Mutating a nanobody against a MarR-family regulator

The target was a MarR-family DNA-binding transcriptional regulator from the Rhizobium/Agrobacterium group.

Target sequence: MITEACTPDLLDRSISGFMRYFQVHINPILHRAEFEGRAYSDYEIVVCMALNLNGTLRPMDLSRGLSLNKGSLTSVLRRLRELDLIARLDIPGDERSYRVALTARGKRFVRHLEEQRLRMFRQLFTDMTPEDIAATVRGFDLISAYLKRVEEKDARLVSQTRA

Starting nanobody, numbered sequentially rather than by an antibody scheme: QVQLQESGGGLVQPGGSLRLSCAASGSTSSIRETGWYRQVPGKERELVATITRDGQAAFADSARGRFTISRGNAKNTVYLQMNNLKPEDTAVYYCWSHIRRFFASDTWGQGTQVTVSS

Computed backbone of the complex, before any changes:
């Protein structure tokens, strides 16, 4: 039921409220997960999650997407390679760059984190009805599709001005 | 849903070549990247090569200089050309695709056996 005007202001309040609760109640627990006897840092977790979301990426793309400086990212990538959570992939004809990918162990790590998140979501949202879950999913689908269109429009403008 | 079907595996002598194919069907527009892993019994799957939707290939050290990866004319088939095969390349080769929707998911083929022996 809609009780006030359906404007971007309403959307902003809803998203901001959700983001705050997520940050306070869910994020801190997710970033303290252990896997096979080792605790992982926030940077190790977010890099692996980004690779899981996007597939293979160049370090430059990771740095930009995560707002990490080059030195911090280099350290994290080294540790993750030593832990066999990521692997380097060589790009033919491009000696200056490479792509990083999750290994099979890295995929198991991310799956472990996602399973922990799911258990927490079940506990947190135990009384949420299937109808409300479905409505929430539709809302996120709409937001995601809209933002993709905005990104595509912005990318075309950037490409045209740089060309 | 995306389904992957591998083909092209078999027995080959050291120094020989094989071409693996991975045909994708279903919701193939959601595929962002396709590649190959391989698995020796008792070990984890090992990444071999990938190709992005834009056609950028990348290779693990074990594949460098010997393997190439390409996309077919219809873009739903990916090929792994394996040259100068060694006994160490003996494994089950799995096609893998990265799919991005709300949250990332992977899909895997059934696997195709490659055996390199004299």
């Amino acid at each position: 039921m809609i009780t006030e005007a359906c404007t971007p202001d309403l959307l902003d309040r809803s998203i901001s409220g959700f983001m705050r609760y997520f940050q306070v109640h869910i994020n801190p627990i997710l970033h303290r997960a252990e896997f096979e006897g080792r605790a992982y840092s926030d940077y190790e977790i977010v890099v692996c999650m980004a690779l899981n979301l996007n597939g293979t990426l160049r370090p430059m793309d990771l740095s930009r997407g995560l707002s990490l400086n080059k030195g911090s990212l280099t350290s994290v990538l080294r540790r993750l390679r030593e832990l066999d959570l990521i692997a380097r992939l060589d790009i033919p004809g491009d000696e200056r760059s490479y792509r990083v990918a999750l290994t099979a162990r890295g995929k198991r790590f991310v799956r472990h984190l996602e399973e922990q998140r799911l258990r927490m979501f079940r506990q947190l949202f135990t009384d949420m009805t299937p109808e409300d879950i479905a409505a929430t999913v539709r809302g996120f689908d709409l937001i995601s599709a809209y933002l993709k269109r905005v990104e595509e429009k912005d990318a075309r403008l950037v490409s045209q001005t740089r060309a | 849903q995306v389904q992957l079907q591998e083909s092209g595996g078999g027995l080959v002598q050291p120094g020989g070549s094989l071409r693996l194919s991975c045909a994708a069907s279903g919701s193939t527009s959601s595929i962002r990247e396709t590649g190959w892993y391989r698995q020796v019994p008792g070990k984890e799957r090992e990444l071999v090569a990938t190709i992005t939707r834009d056609g950028q290939a990348a290779f693990a050290d074990s594949a460098r200089g010997r393997f190439t990866i390409s996309r077919g004319n219809a873009k739903n088939t990916v090929y792994l050309q394996m040259n100068n095969l060694k006994p160490e390349d003996t494994a089950v080769y799995y096609c893998w695709s990265h799919i991005r929707r709300f949250f990332a998911s992977d899909t895997w083929g059934q696997g195709t056996q490659v055996t390199v022996s004299s």

Every structure and verdict here came from a computed prediction, and no affinity was measured.

The first trial, p.Glu33Pro/p.Thr52Ser/p.Phe59Tyr/p.Phe102Leu, gave a far poorer predicted binder than the starting nanobody. Originally, Glu33 in CDR1 hydrogen-bonded to target Thr56, while Phe59 in CDR2 paired its backbone with that of target Asp90 and rested against target Pro92. Binder Thr52 and Phe102 only grazed the surface. The variant could not be placed reliably. Proline lacks glutamate's hydrogen-bonding group and constrains the backbone, but its effect was not isolated. The starting design remained the template, the best so far and the basis for the next trial.

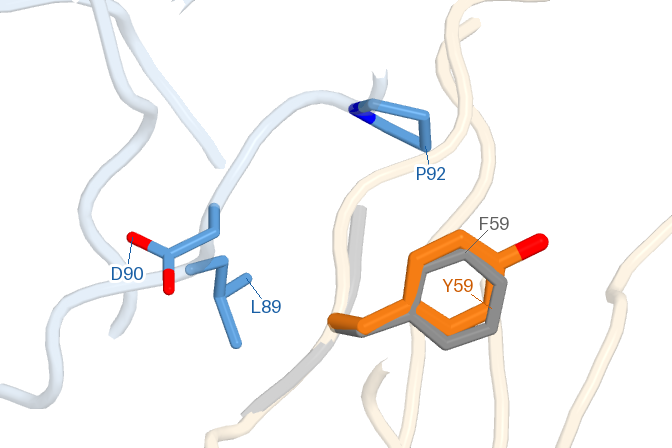
The binder's p.Phe59Tyr is shown with the old side chain in gray, the new one in orange, and target Leu89, Asp90 and Pro92 in blue. Only one of the repeated predictions is pictured each time, with dashes for its possible hydrogen bonds; only those that persist from model to model count as bonds in the text.

The combination p.Glu33Met/p.Ala58Asp/p.Arg100Gln/p.Asp106Asn was computed to be strongly unfavorable. In the template, Ala58 lay against target Leu89, and in CDR3, Arg100 hydrogen-bonded to target Asn54 and Asp106 formed a salt bridge with target Lys107. No dependable complex emerged. Losing that bridge, losing the hydrogen bonds of binder Glu33 and setting a carboxylate beside a leucine were all plausible costs.

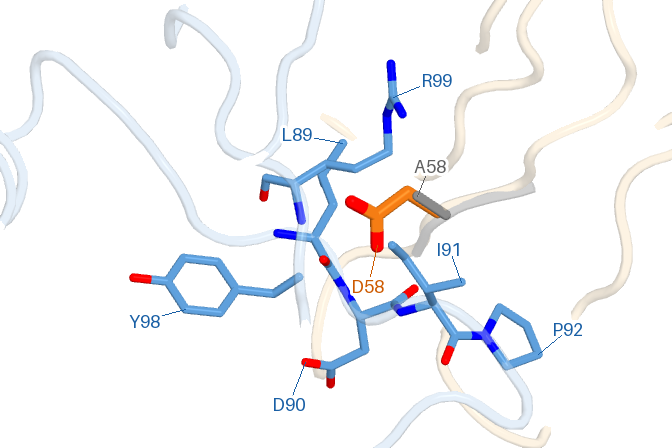
The binder's p.Ala58Asp is overlaid on the template's pose near target Leu89, Asp90 and Arg99.

With p.Gln56Glu/p.Asp106Glu, the nanobody became a better predicted binder. Gln56 in CDR2 had touched target Ile91 and hydrogen-bonded to target Arg99. Glutamate, similar in shape but charged, kept the Ile91 contact and formed salt bridges with target Arg58 and Arg99. Binder Glu106 preserved the bridge to target Lys107, although framework Tyr37 lost its hydrogen bond to the backbone of target Leu102. The added charge pairing was a likely, though unisolated, source of the gain. Both mutations entered the template.

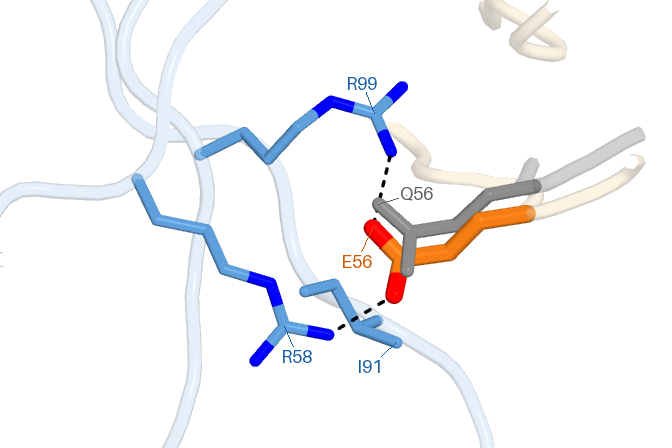
The binder's p.Gln56Glu is shown with target Arg58, Ile91 and Arg99.

Four CDR2 mutations, p.Thr50Trp/p.Ala57Val/p.Ala58Thr/p.Phe59Arg, made a much poorer predicted binder. Binder Thr50 had hydrogen-bonded to target Arg99, and binder residues 57 to 59 had run alongside the target segment from Leu89 to Pro92. The variant's position was uncertain. Three side chains grew, suggesting crowding, and the new arginine brought positive charge toward a region that already held arginines.

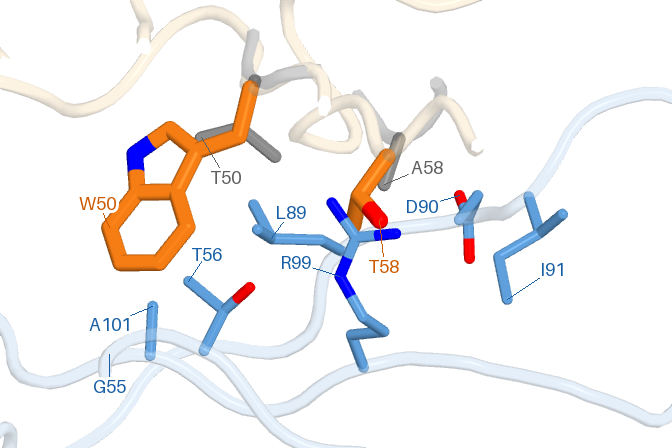
The binder's p.Thr50Trp/p.Ala58Thr is overlaid on the template's pose near target Thr56, Leu89 and Arg99.

The pair p.Ala58Gly/p.Phe103Gly was computed to be favorable. Without its methyl group, binder residue 58 only brushed target Leu89, but binder Thr50, Thr52 and Ala57 gained contacts with target Leu89, Arg99 and Pro92, respectively. Glycine may have let CDR2 settle closer as a whole. In CDR3, Phe103 had scarcely reached target Leu53, and Gly103 made no lasting contact. Either mutation could have contributed, and both were carried forward.

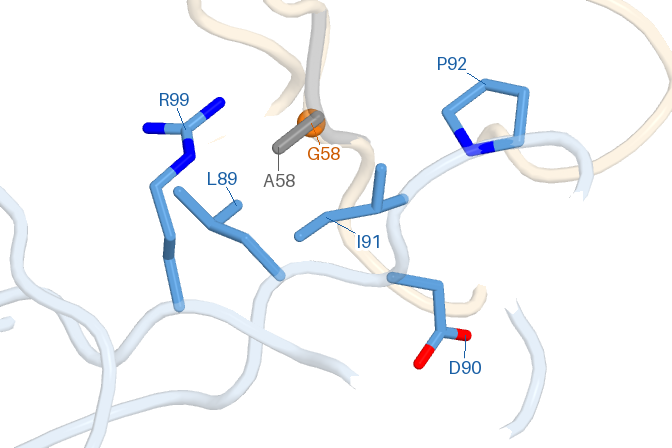
The binder's p.Ala58Gly is shown beside target Leu89 to Pro92 and Arg99.

Next came p.Glu33Trp/p.Ala57Lys/p.Phe59Leu/p.Ser105Tyr, a far poorer predicted binder. The template's Glu33 now had a salt bridge to target Arg99 as well as its bonds to target Thr56. Binder Ala57 and Phe59 both met target Pro92, while Ser105 had no steady partner. The variant had no trustworthy binding mode. Exchanging an acid for a bulky indole and removing an aromatic ring from the proline may both have hurt.

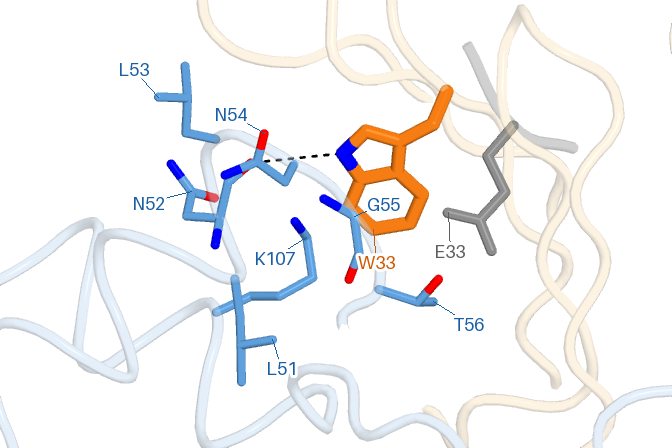
The binder's p.Glu33Trp is shown with target Leu51 to Thr56 and Lys107.

The trial of p.Glu56Tyr/p.His98Leu was computed to be unfavorable. Binder Tyr56 lost both salt bridges and only skimmed target Arg99. His98 in CDR3 had hydrogen-bonded to the backbone of target Leu53 and Gly55, which a leucine side chain cannot do, and Leu98 made just glancing contact. Binder Thr50 and Thr52 also lost their hold on Arg99. New contacts elsewhere, including binder Trp96 against target Lys107, apparently did not compensate.

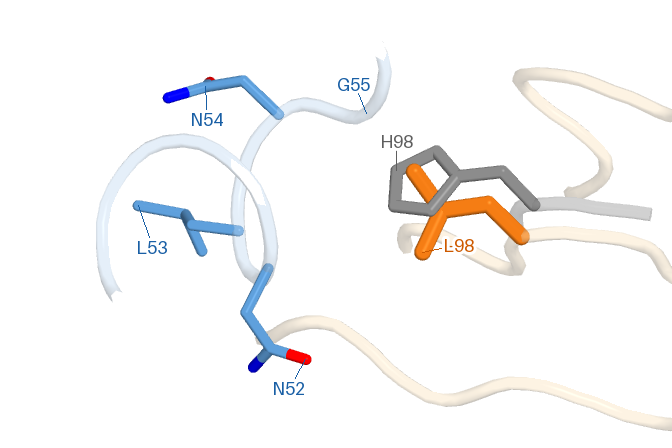
The binder's p.His98Leu is shown with target Asn52, Leu53, Asn54 and Gly55.

Introducing p.Glu56Ser/p.Gly58Arg/p.Phe59Trp/p.His98Tyr produced a much poorer predicted binder. The mutations removed the acid paired with target Arg58 and Arg99, replaced the histidine bonded to the target's backbone, and enlarged two residues facing target Leu89 to Pro92. With no reliable model of the complex, lost polar bonds could not be told apart from crowding.

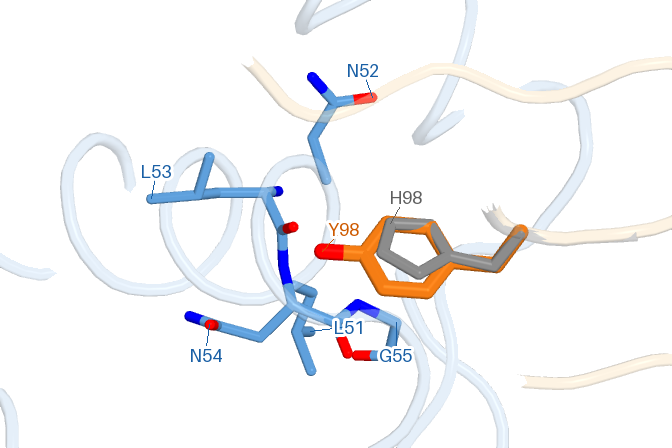
The binder's p.His98Tyr is overlaid on the template's pose beside target Leu51 to Gly55.

For p.Glu56Asp/p.Arg100Tyr, the computed effect was unfavorable. Binder Asp56 kept the charge but, one methylene shorter, lost the salt bridges and the contact with target Ile91. Binder Thr52 also came away from target Arg99. Binder residue 100 only grazed the target before and after, so reduced reach at position 56 seemed the likelier cause.

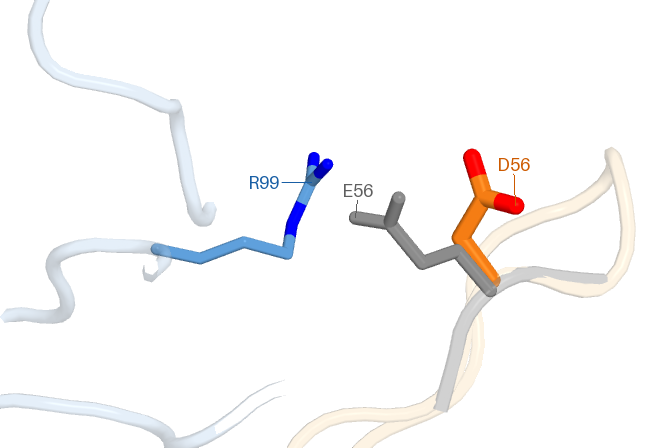
The binder's p.Glu56Asp is shown near target Arg99, with the template laid onto the variant's pose.

The set p.Glu33Gln/p.Thr52Met/p.Gly58Asn/p.Arg100Met was computed to be highly unfavorable. Binder Glu33 and Thr52 had both engaged target Arg99, and the variant could not be confidently positioned. Glutamine removed a charge from that arginine's surroundings, methionine added nonpolar bulk, and asparagine put a side chain back at position 58. Any of these might have mattered.

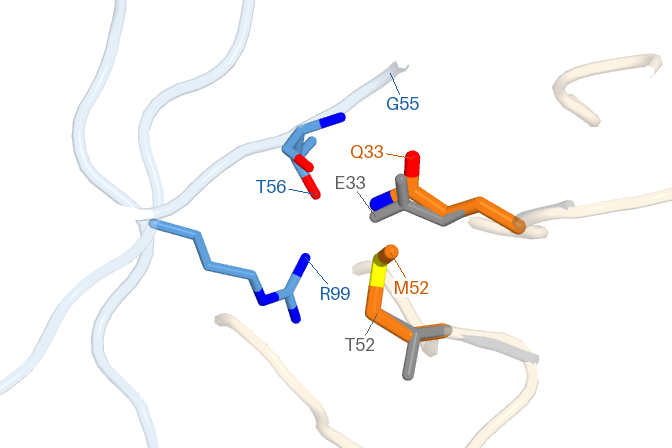
The binder's p.Glu33Gln/p.Thr52Met is overlaid on the template's pose near target Gly55, Thr56 and Arg99.

A related set, p.Glu33Gln/p.Thr52Asn/p.Phe59Trp/p.Arg100Ser, also yielded a far poorer predicted binder with no credible placement. Binder position 52 stayed polar this time, but neither it nor position 33 offered target Arg99 a negative charge. The larger ring at position 59 may also have fitted poorly against target Pro92.

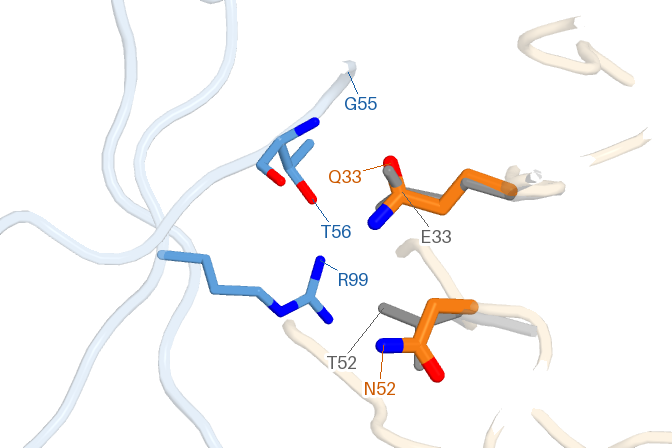
The binder's p.Glu33Gln/p.Thr52Asn is overlaid on the template's pose near target Gly55, Thr56 and Arg99.

The mutations p.Glu33Val/p.Thr52Glu/p.Arg100Lys/p.Phe102Gly gave a better predicted binder. Binder Val33 retained only packing against target Thr56, but Glu52 now hydrogen-bonded to Thr56 and formed a salt bridge with target Arg99. In effect, the carboxylate had moved from CDR1 to CDR2, suggesting that its partners mattered more than its point of attachment. Binder Lys100 lay against target Leu53 and hydrogen-bonded to target Asn54, both of which the template's arginine had merely brushed, while residue 102 still had no steady contact. Framework Glu44 gained packing against target Arg108, although binder Thr50 and Glu56 lost hydrogen bonds to Arg99 and Ala57 lost its packing on target Pro92. All four mutations joined the template and shared the credit.

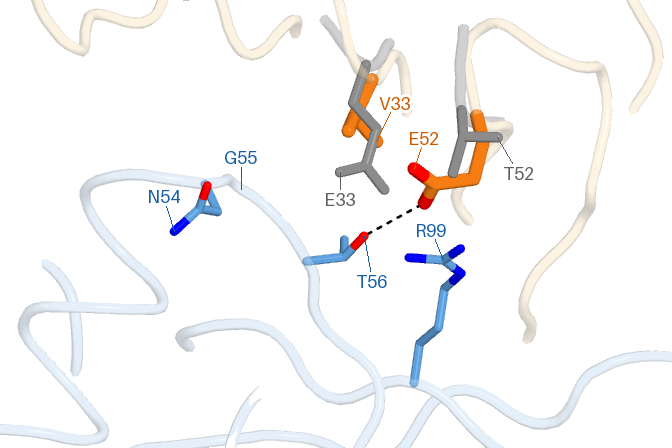
The binder's p.Glu33Val/p.Thr52Glu is shown with target Asn54, Gly55, Thr56 and Arg99.

On this template, p.Glu56Asp/p.Trp96His was computed to be strongly unfavorable. Binder Asp56 held the salt bridge to target Arg99 this time, but again lost target Ile91. In CDR3, the broad ring of Trp96 had lain against target Lys107, which histidine hardly reached. Binder Tyr37, Glu44 and Lys100 each lost a contact too. Preserving charge without the surrounding packing appeared insufficient.

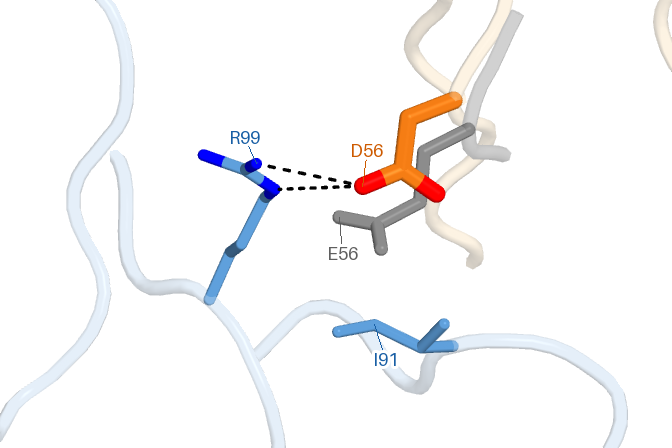
The binder's p.Glu56Asp is shown with target Ile91 and Arg99.

The variant p.Thr50Phe/p.Phe59Tyr was a much poorer predicted binder. Binder Tyr59 kept the phenylalanine's contacts, and Phe50 touched target Thr56 and Arg99 in addition to Leu89. However, binder Val33, Glu44 and Lys100 lost their packing against target Thr56, Arg108 and Leu53, respectively. The ring at position 50 may have acted as a wedge, though the contacts did not clearly explain so large a decline.

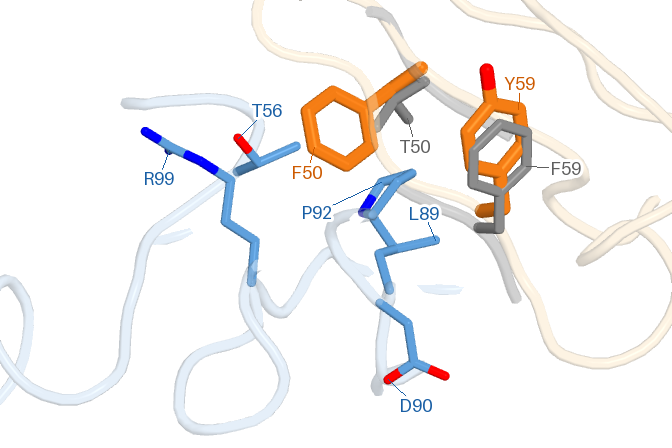
The binder's p.Thr50Phe/p.Phe59Tyr is shown with target Thr56, Leu89, Asp90, Pro92 and Arg99.

Making p.Arg32Lys/p.Gly58Lys was computed to be unfavorable. In CDR1, residue 32 lost a faint contact with target Asn54. Binder Lys58 touched far more than glycine had, lying against target Leu89, Asp90 and Arg99 and hydrogen-bonding to the backbone of target Ser97. Framework Arg64 also gained a salt bridge to target Glu95. Yet binder Val33, Glu44 and Glu56 lost packing, so the local gains may have come at the expense of the overall fit.

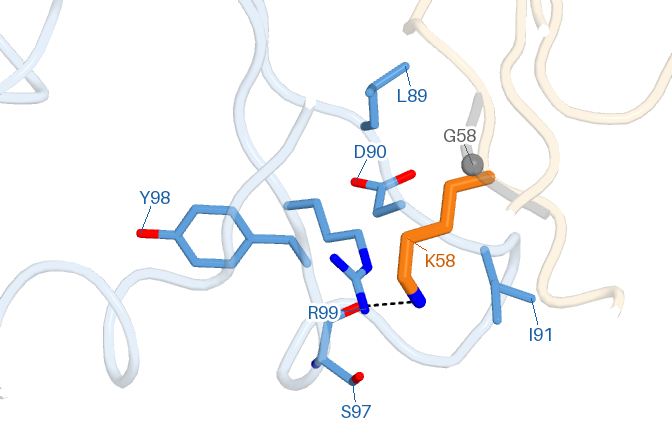
The binder's p.Gly58Lys is shown with target Leu89, Asp90, Ser97 and Arg99.

The trial of p.Val33Leu/p.Glu52Tyr/p.Phe59Trp/p.Lys100Phe produced a far poorer predicted binder. All four side chains became bulkier, and the groups that had linked binder Glu52 to target Thr56 and Arg99, and binder Lys100 to target Asn54, were gone. No convincing complex was modelled, leaving both crowding and lost polar pairing as possible causes.

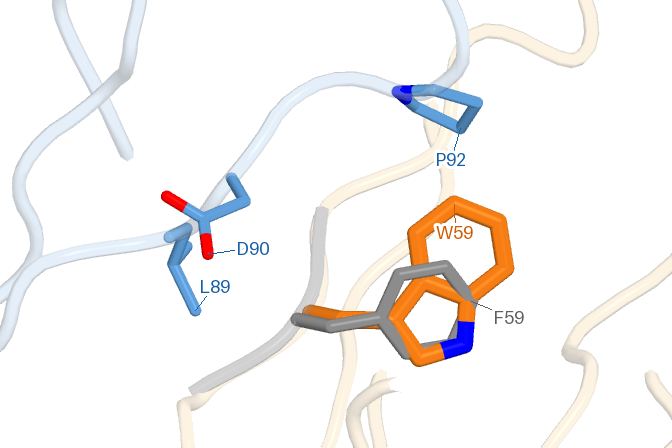
The binder's p.Phe59Trp is shown with target Leu89, Asp90 and Pro92.

The best design overall came from the twelfth trial and carried p.Glu33Val/p.Thr52Glu/p.Gln56Glu/p.Ala58Gly/p.Arg100Lys/p.Phe102Gly/p.Phe103Gly/p.Asp106Glu. It was a far better predicted binder than the starting nanobody, with an interface modelled at moderate confidence.

Final sequence: QVQLQESGGGLVQPGGSLRLSCAASGSTSSIRVTGWYRQVPGKERELVATIERDGEAGFADSARGRFTISRGNAKNTVYLQMNNLKPEDTAVYYCWSHIKRGGASETWGQGTQVTVSS

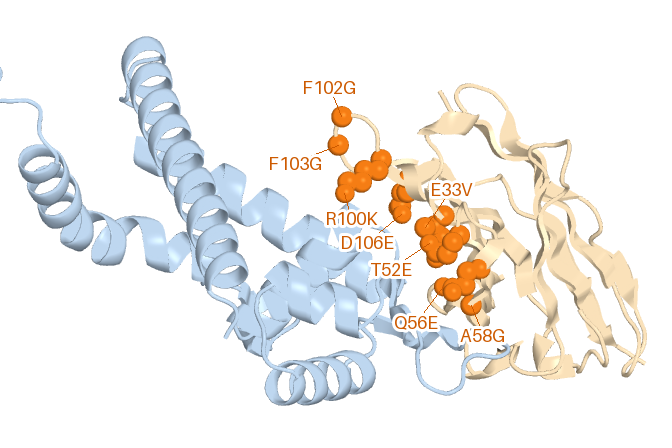
The final complex is shown with the target in pale blue, the binder in pale orange, and side chains that differ from the start as orange spheres.

Since mutations always came in groups, the preferences at single positions remained inferences. The predictions favored acids facing this target's basic residues: binder Glu52 and Glu56 at target Arg99, Glu106 at target Lys107, and the unchanged Glu44 at target Arg108. Glutamate at position 56 also had the length to pack against target Ile91. Along the target's Leu89 to Pro92 segment, they favored a compact Thr50, glycine at 58 and phenylalanine at 59, supported by framework Leu47 and Arg64. Binder Val33 sufficed against target Thr56 when Glu52 supplied the acid. In CDR3, they favored the hydrogen-bonding His98 and Lys100 at target Leu53 to Gly55, and the large ring of Trp96 against target Lys107, while positions 102 and 103 needed no side chain. The predictions argued against leaving both 33 and 52 without an acid, shortening or neutralizing Glu56, replacing Phe59, Trp96 or His98, and adding bulk at 50 or 58, even where the larger residue made more contacts of its own.